User: The target is a thioredoxin family protein from Sediminimonas.

Target sequence: MNAPPAPADIYRDAVARDLDTIAGLSEQLFAPTQQGFGPAGQRATIALFTRGGCAPCKQAEAELRKLTSKTGVRVTLFDMDEHAELAAKLGLDSAPSYVMRDRMLRGHMPAIVLKRYIREARAQD

Starting binder: SQEQFDAYEDLFIKLYDFQERNKDPKKVLKRFKKVRRQLIALGASKDILDQLDNFRKHYIAANV

A model of the two together, with the target as the first chain:
């Protein structure tokens, strides 16, 4: 029996699983779509998952529109109820959630966090 | 300054990481209080403190 993993190892393993999951779903998540904002016909940098009747989701969308408006970043919108299987495969249990190629952010995020991650995602593109 | 904003970003990201790893809301809320004091000590503006307070509000609604 192996020793139980340390808390940091549990977190690192969860992050690695998220990355594997994102990679396996990358085309579905980031392919150009009609539902979203930013440059049309472009692959998405962020997949934003929301629910209907969700005030934090409307706030998150408004914040992302502002943060990405001059960045060249495309955001694709996914309704979690219309895409229930996809949300389940990603382990998304709250709305809003943000999926990027290198991370998942579960729950509403402050603008300062989103701004940092948008900047990092642009540097990778 | 840019160094100050980098420090604010780091505190928020570490707080997010902490709440992802800790399922006890009391521990997470205590960490929110600590981060708030650290932001004040670093001279964070009202806008930055409001972002933290809003983050705390959403955390409570989802987890408490």
């Amino acid at each position: 029996m192996n020793a139980p993993p340390a808390p940091a190892d549990i977190y690192r393993d969860a992050v690695a699983r998220d990355l594997d999951t994102i990679a396996g779903l990358s085309e579905q998540l980031f392919a150009p779509t009609q539902q979203g904002f930013g440059p049309a016909g472009q692959r998405a940098t962020i997949a934003l998952f929301t629910r209907g009747g969700c005030a934090p989701c409307k706030q998150a969308e408004a914040e992302l529109r502002k943060l990405t408006s001059k960045t060249g970043v495309r955001v694709t919108l996914f309704d979690m109820d219309e895409h229930a299987e996809l949300a389940a495969k990603l382990g998304l249990d709250s709305a809003p959630s943000y999926v990027m190629r290198d991370r998942m952010l579960r729950g509403h995020m402050p603008a300062i966090v989103l701004k940092r991650y948008i900047r990092e995602a642009r540097a990778q593109d | 300054s840019q160094e100050q904003f980098d420090a604010y970003e780091d505190l928020f990201i570490k707080l997010y990481d902490f709440q992802e790893r800790n399922k006890d809301p009391k521990k997470v809320l205590k960490r929110f209080k600590k981060v708030r004091r650290q932001l004040i000590a670093l001279g964070a503006s009202k806008d930055i403190l409001d972002q933290l307070d809003n983050f705390r509000k959403h955390y409570i609604a989802a987890n408490v």

All structures and binding outcomes here are predictions from modelled interfaces, not measurements.

The first candidate is I13Y. The binder's I13, in helix 1, rests against target V113, R116 and Y117. Does the mutation improve affinity?

Expert: No, predicted affinity drops sharply, and no reliable bound arrangement emerges. A tyrosine ring is probably too bulky for this spot against the target's helix. The starting binder remains the reference.

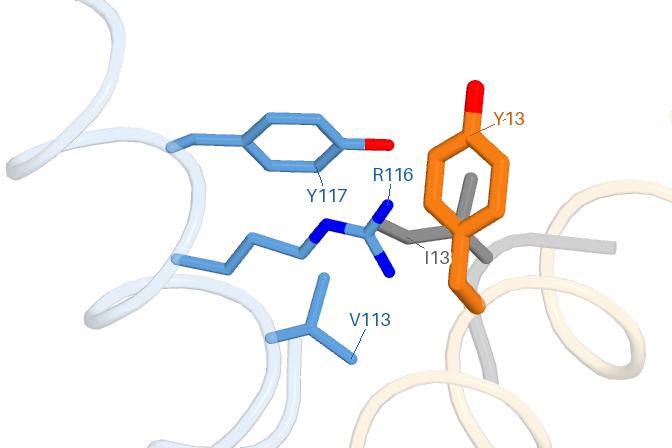
I13Y beside target V113, R116 and Y117, with the old side chain gray, the new one orange and target residues blue. Only one of the repeated predictions is pictured each time, with dashes for its possible hydrogen bonds; the discussion ignores those that don't recur across predictions.

User: The binder's Q51, in helix 3, hydrogen-bonds to the backbone of target A111 and I112. Would Q51Y make the binder better?

Expert: Probably not; it looks far worse, and the complex cannot be modelled with confidence. Glutamine's slim amide suits exposed backbone at the start of a helix, and a rigid ring likely cannot reproduce those bonds.

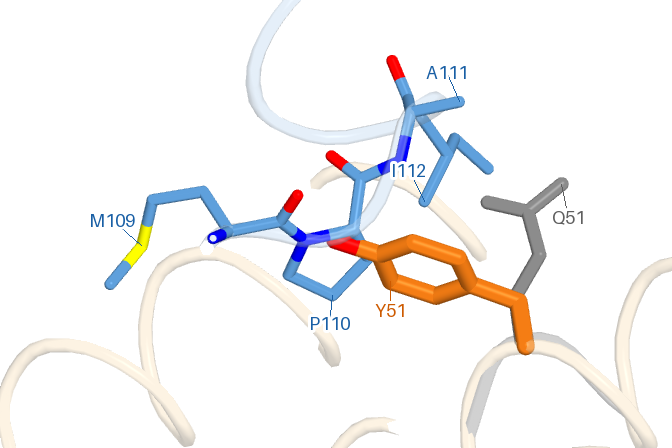
Q51Y laid onto the earlier pose, near target M109, P110, A111 and I112.

User: I48, also in the binder's helix 3, only grazes target I112. Is I48V stronger or weaker than the reference?

Expert: Weaker, by prediction. Valine makes no consistent contact with the target. So small a loss hardly explains the result, though isoleucine may also support the binder's own fold.

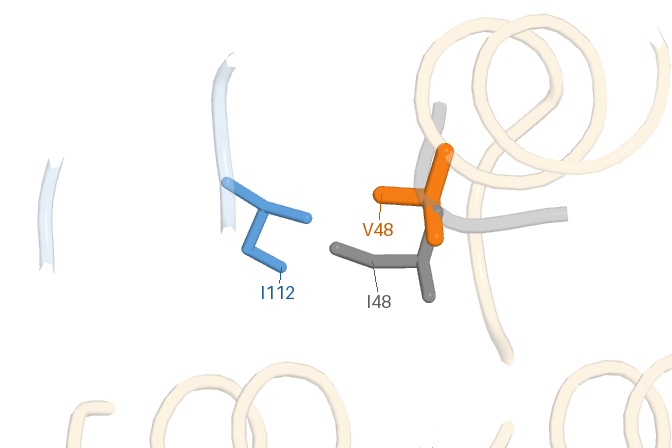
I48V with target I112.

User: The binder's H58, in helix 3, lies against target P56 and H108. With H58A, would it hold on more firmly?

Expert: No, less firmly in the prediction. Alanine loses P56 and merely brushes H108, suggesting that the ring is needed to span these two parts of the target.

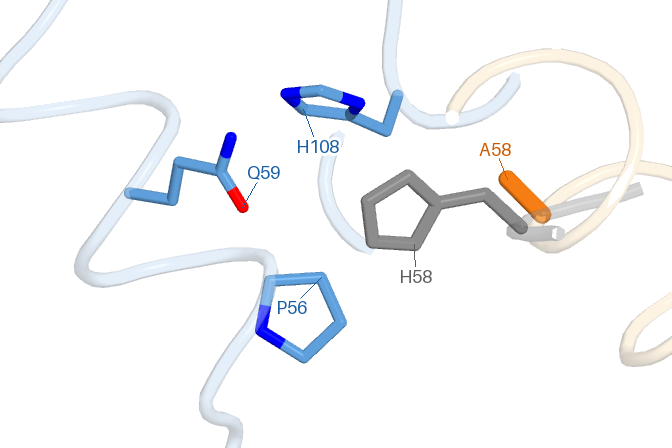
H58A with target P56, Q59 and H108.

User: A62, late in the binder's helix 3, has no lasting target contact. Does A62K leave binding intact?

Expert: Yes, and predicted binding improves. Lysine forms a salt bridge with target D93 and a hydrogen bond to the backbone of target R106. Its long, positively charged side chain apparently reaches polar partners that alanine cannot. A62K becomes the reference.

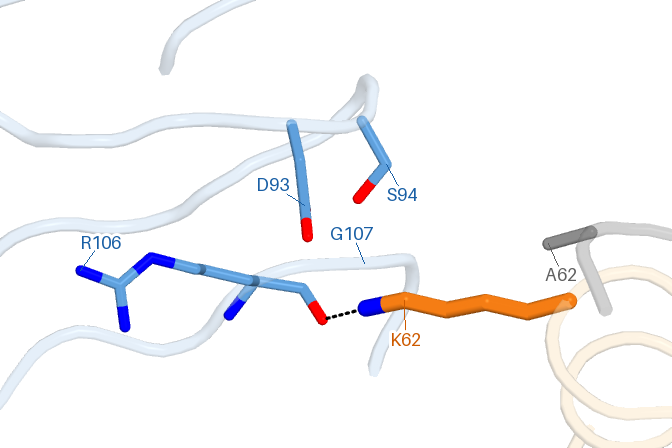
A62K with target D93, S94, R106 and G107.

User: In that reference, helix 1's Y16 sits against target L105, M109 and Y117. Would you expect Y16L to loosen the hold?

Expert: No, the predicted hold tightens. Leucine keeps M109 and Y117 but leaves L105, while the binder's K62 gains a hydrogen bond to target S94. A smaller nonpolar side chain may let the binder settle more comfortably. Y16L joins A62K in the reference.

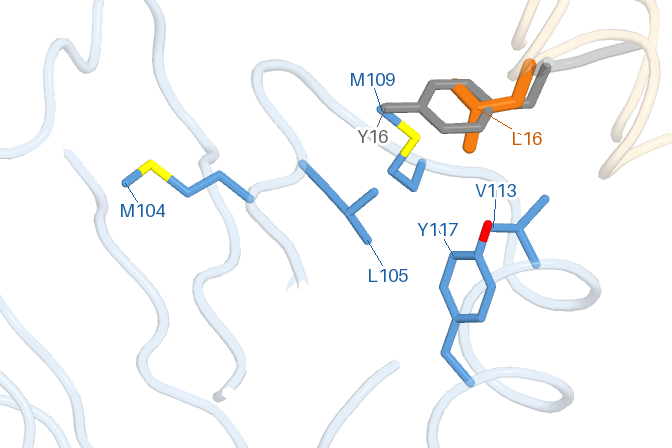
Y16L with target M104, L105, M109, V113 and Y117.

User: F5, early in the binder's helix 1, makes no stable contact with the target. Does F5Y improve affinity?

Expert: No, predicted affinity is steady. Tyrosine does lean on target I112 and K115, but these contacts at the rim seem to add little. The reference keeps F5.

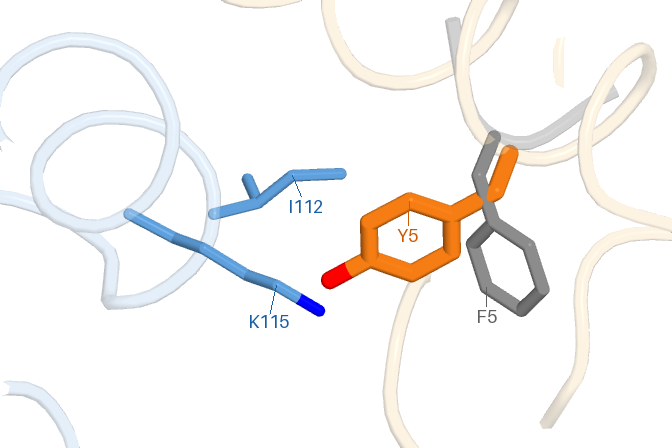
F5Y with target I112 and K115.

User: The binder's F12, in helix 1, covers target P110, I112 and V113. Would F12M make it better?

Expert: Probably not; it looks worse. Methionine retains P110 and I112 but loses V113, and the binder adopts a different pose. A broad, rigid ring likely seats on this hydrophobic patch better than a flexible chain.

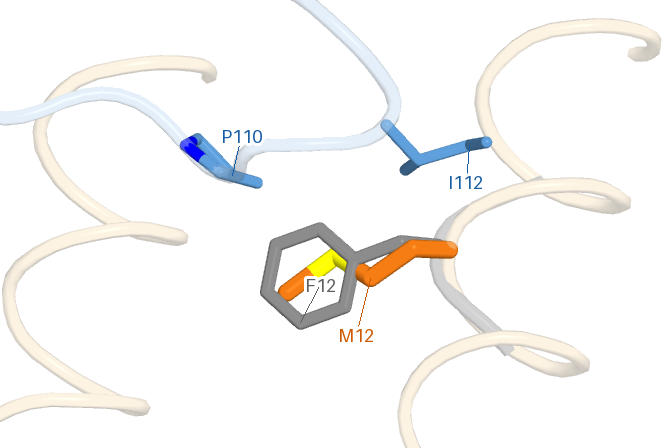
F12M with target P110 and I112, the old binder laid onto the new pose.

User: Back to the binder's I13, against target V113, R116 and Y117. Is I13V a stronger binder or a weaker one?

Expert: Neither; it is predicted to bind about equally, although valine touches only Y117. Taken with I13Y, this suggests that the site tolerates trimming much better than added bulk. I13 stays.

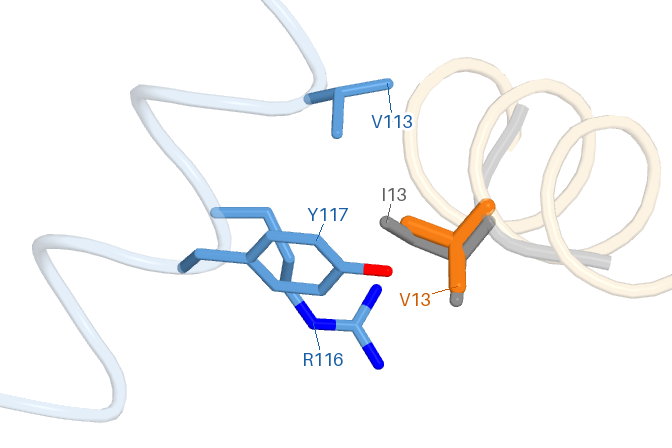
I13V with target V113, R116 and Y117.

User: The binder's E20, in helix 1, hydrogen-bonds to target Y11. Would E20Q give a firmer grip?

Expert: No, the modelled grip is about as firm as before. Glutamine keeps the bond and also rests on Y11, while the binder's F5 picks up target I112. The negative charge appears dispensable, but the reference keeps E20.

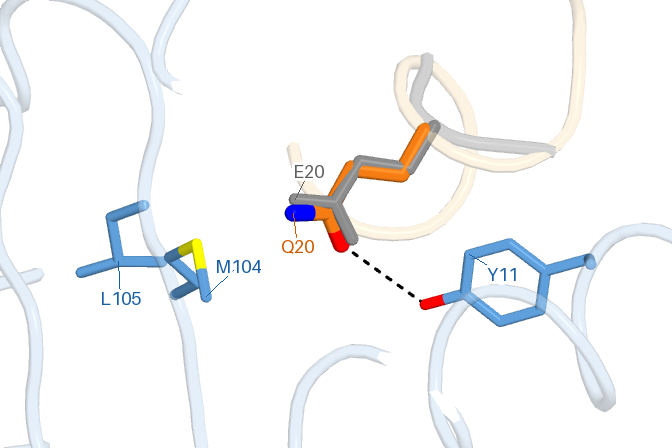
E20Q with target Y11, M104 and L105.

User: F55, in the binder's helix 3, presses on target P110. Does F55L leave binding intact?

Expert: No, it severely impairs predicted binding. Leucine still meets P110, but the binder's H58 loses target P56 and H108, and its Q51 slides from target I112 toward P110. New helix 1 contacts, L16 with target V113 and D17 with target Y11, do not compensate. An aromatic face against the proline may be what positions helix 3.

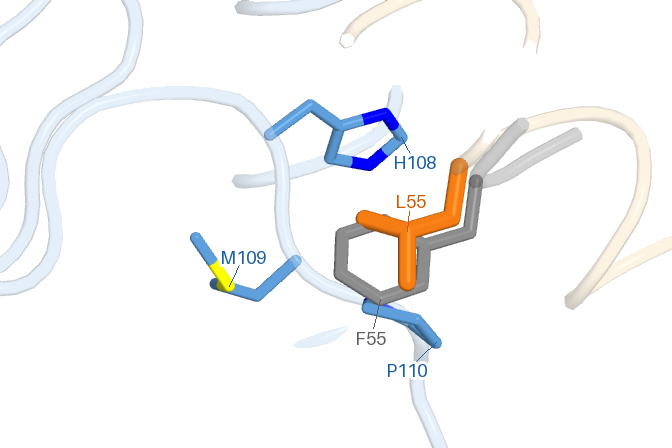
F55L with target H108, M109 and P110.

User: The binder's L16 contacts target M109 and Y117. Would you expect L16F to loosen the hold?

Expert: Yes, the predicted hold loosens greatly, even though phenylalanine adds target L105 and the binder's F5 gains target I112 and K115. The contacts alone don't explain this. Since tyrosine also trails leucine here, an aromatic ring may simply fit poorly.

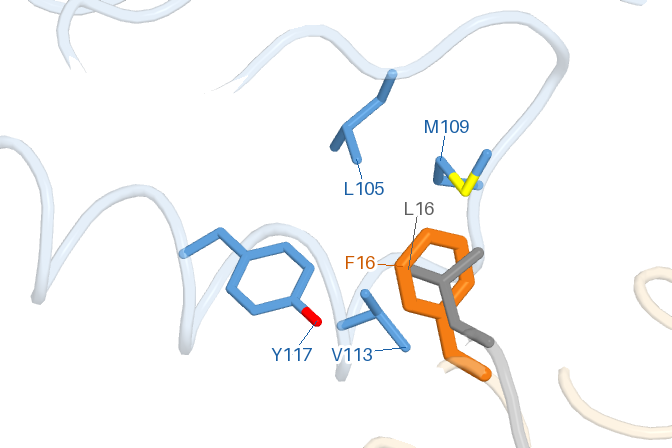
L16F with target L105, M109, V113 and Y117.

User: Returning to the binder's I48 and its faint contact with target I112, does I48Y improve affinity?

Expert: No, computed affinity drops. Tyrosine finds no regular partner on the target, and the pose changes. With both a smaller and a larger replacement faring worse, isoleucine's shape may matter for packing within the binder.

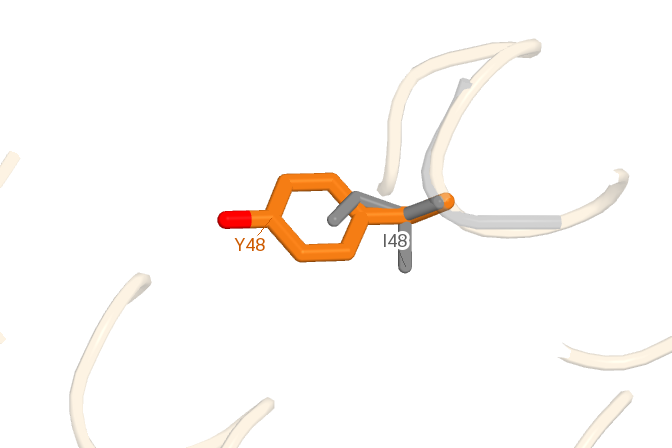
I48Y, the old binder laid onto the new pose, with no target residue near enough to draw.

User: The reference still has F55 on target P110. Would F55W make the binder better?

Expert: Probably, yes. Tryptophan keeps P110 and extends to target H108 and V113. The binder's N54 gains a hydrogen bond to H108, although its Q51 no longer packs against target I112. Leucine, phenylalanine and tryptophan fare progressively better, suggesting that this site rewards a wide aromatic surface. F55W enters the reference.

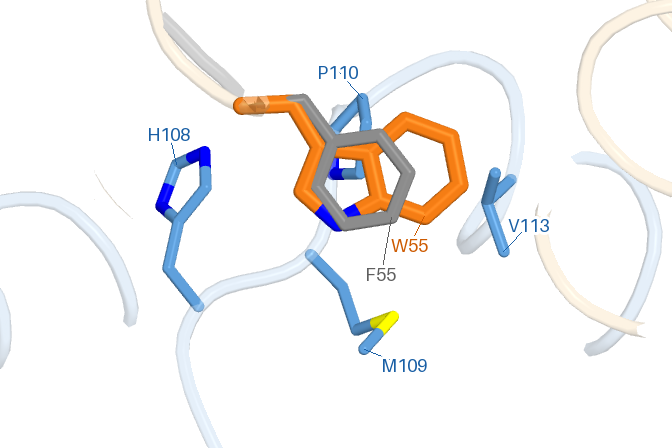
F55W with target H108, M109, P110 and V113.

User: The binder's E9, in helix 1, touches target I112 and R116 and forms salt bridges with R116 and R119. Is E9L stronger or weaker?

Expert: Much weaker, by prediction. Leucine lies against target I112, V113 and R116 but cannot pair with a charge. The binder's D6 takes up a salt bridge to R116 and its Q51 regains I112, while its I13 loses V113 and R116 and its L16 trades target Y117 for V113. Glutamate's pairing with both arginines probably anchors helix 1.

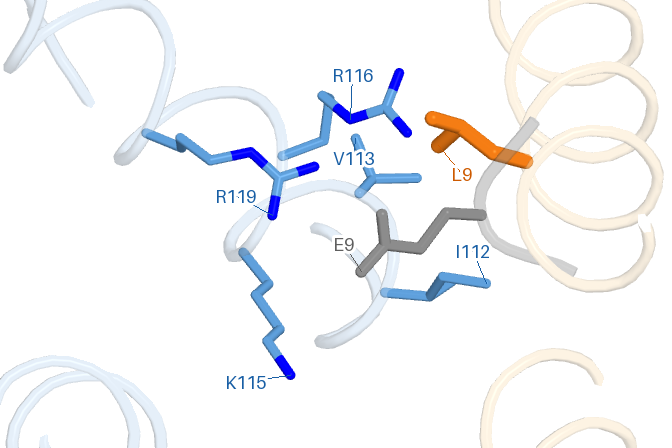
E9L with target I112, V113, K115, R116 and R119.

User: R21, in the binder's helix 1, lies along target Y11. With R21M, would the binder hold on more firmly?

Expert: No, far less firmly in the prediction. Methionine touches target A8 and Y11, but the pose shifts. The binder's E20 loses its hydrogen bond to Y11, and its N54 and W55 both lose target H108. Arginine's charged, flat tip can interact favorably with an aromatic ring and may help orient the whole binder. R21 stays.

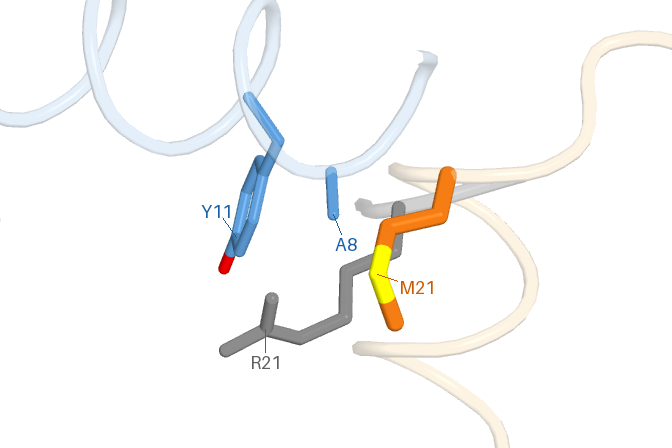
R21M with target A8 and Y11.

User: Which design is best overall, and what does this target want from a binder?

Expert: The best is A62K/Y16L/F55W, predicted to bind far better than the start, with a confidently modelled interface.

Final binder: SQEQFDAYEDLFIKLLDFQERNKDPKKVLKRFKKVRRQLIALGASKDILDQLDNWRKHYIAKNV

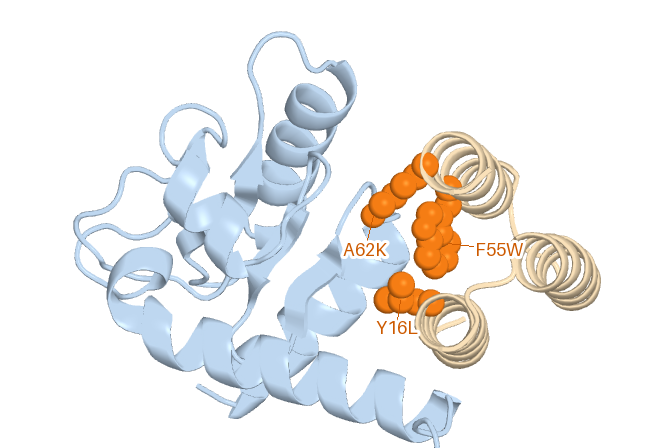
The whole final complex, with the target pale blue, the binder pale orange and side chains that differ from the start as orange spheres.

The predictions favor a hydrophobic center with polar anchors around it. At the center, binder F12 and W55 cover the target's surface around P110 and V113, and both positions prefer aromatic rings. Beside them, toward target Y117, aliphatic side chains do best: isoleucine or valine at binder position 13 and leucine at 16.

Around that center, the predictions favor binder E9 against target R116 and R119, Q51 on the backbone of target A111 and I112, H58 across target P56 and H108, and K62 reaching target D93, S94 and the R106 backbone. At target Y11, they favor arginine at binder position 21, with glutamate or glutamine at 20. Binder I48 is worth keeping despite its slight contact, while position 5 accepts phenylalanine or tyrosine.

In the binder, they argue against aromatic rings at 13, 16, 48 and 51, shrinking 48, removing the rings at 12, 55 and 58, and replacing the charges at 9 and 21 with hydrophobic side chains. Extra contacts alone do not ensure better predicted binding.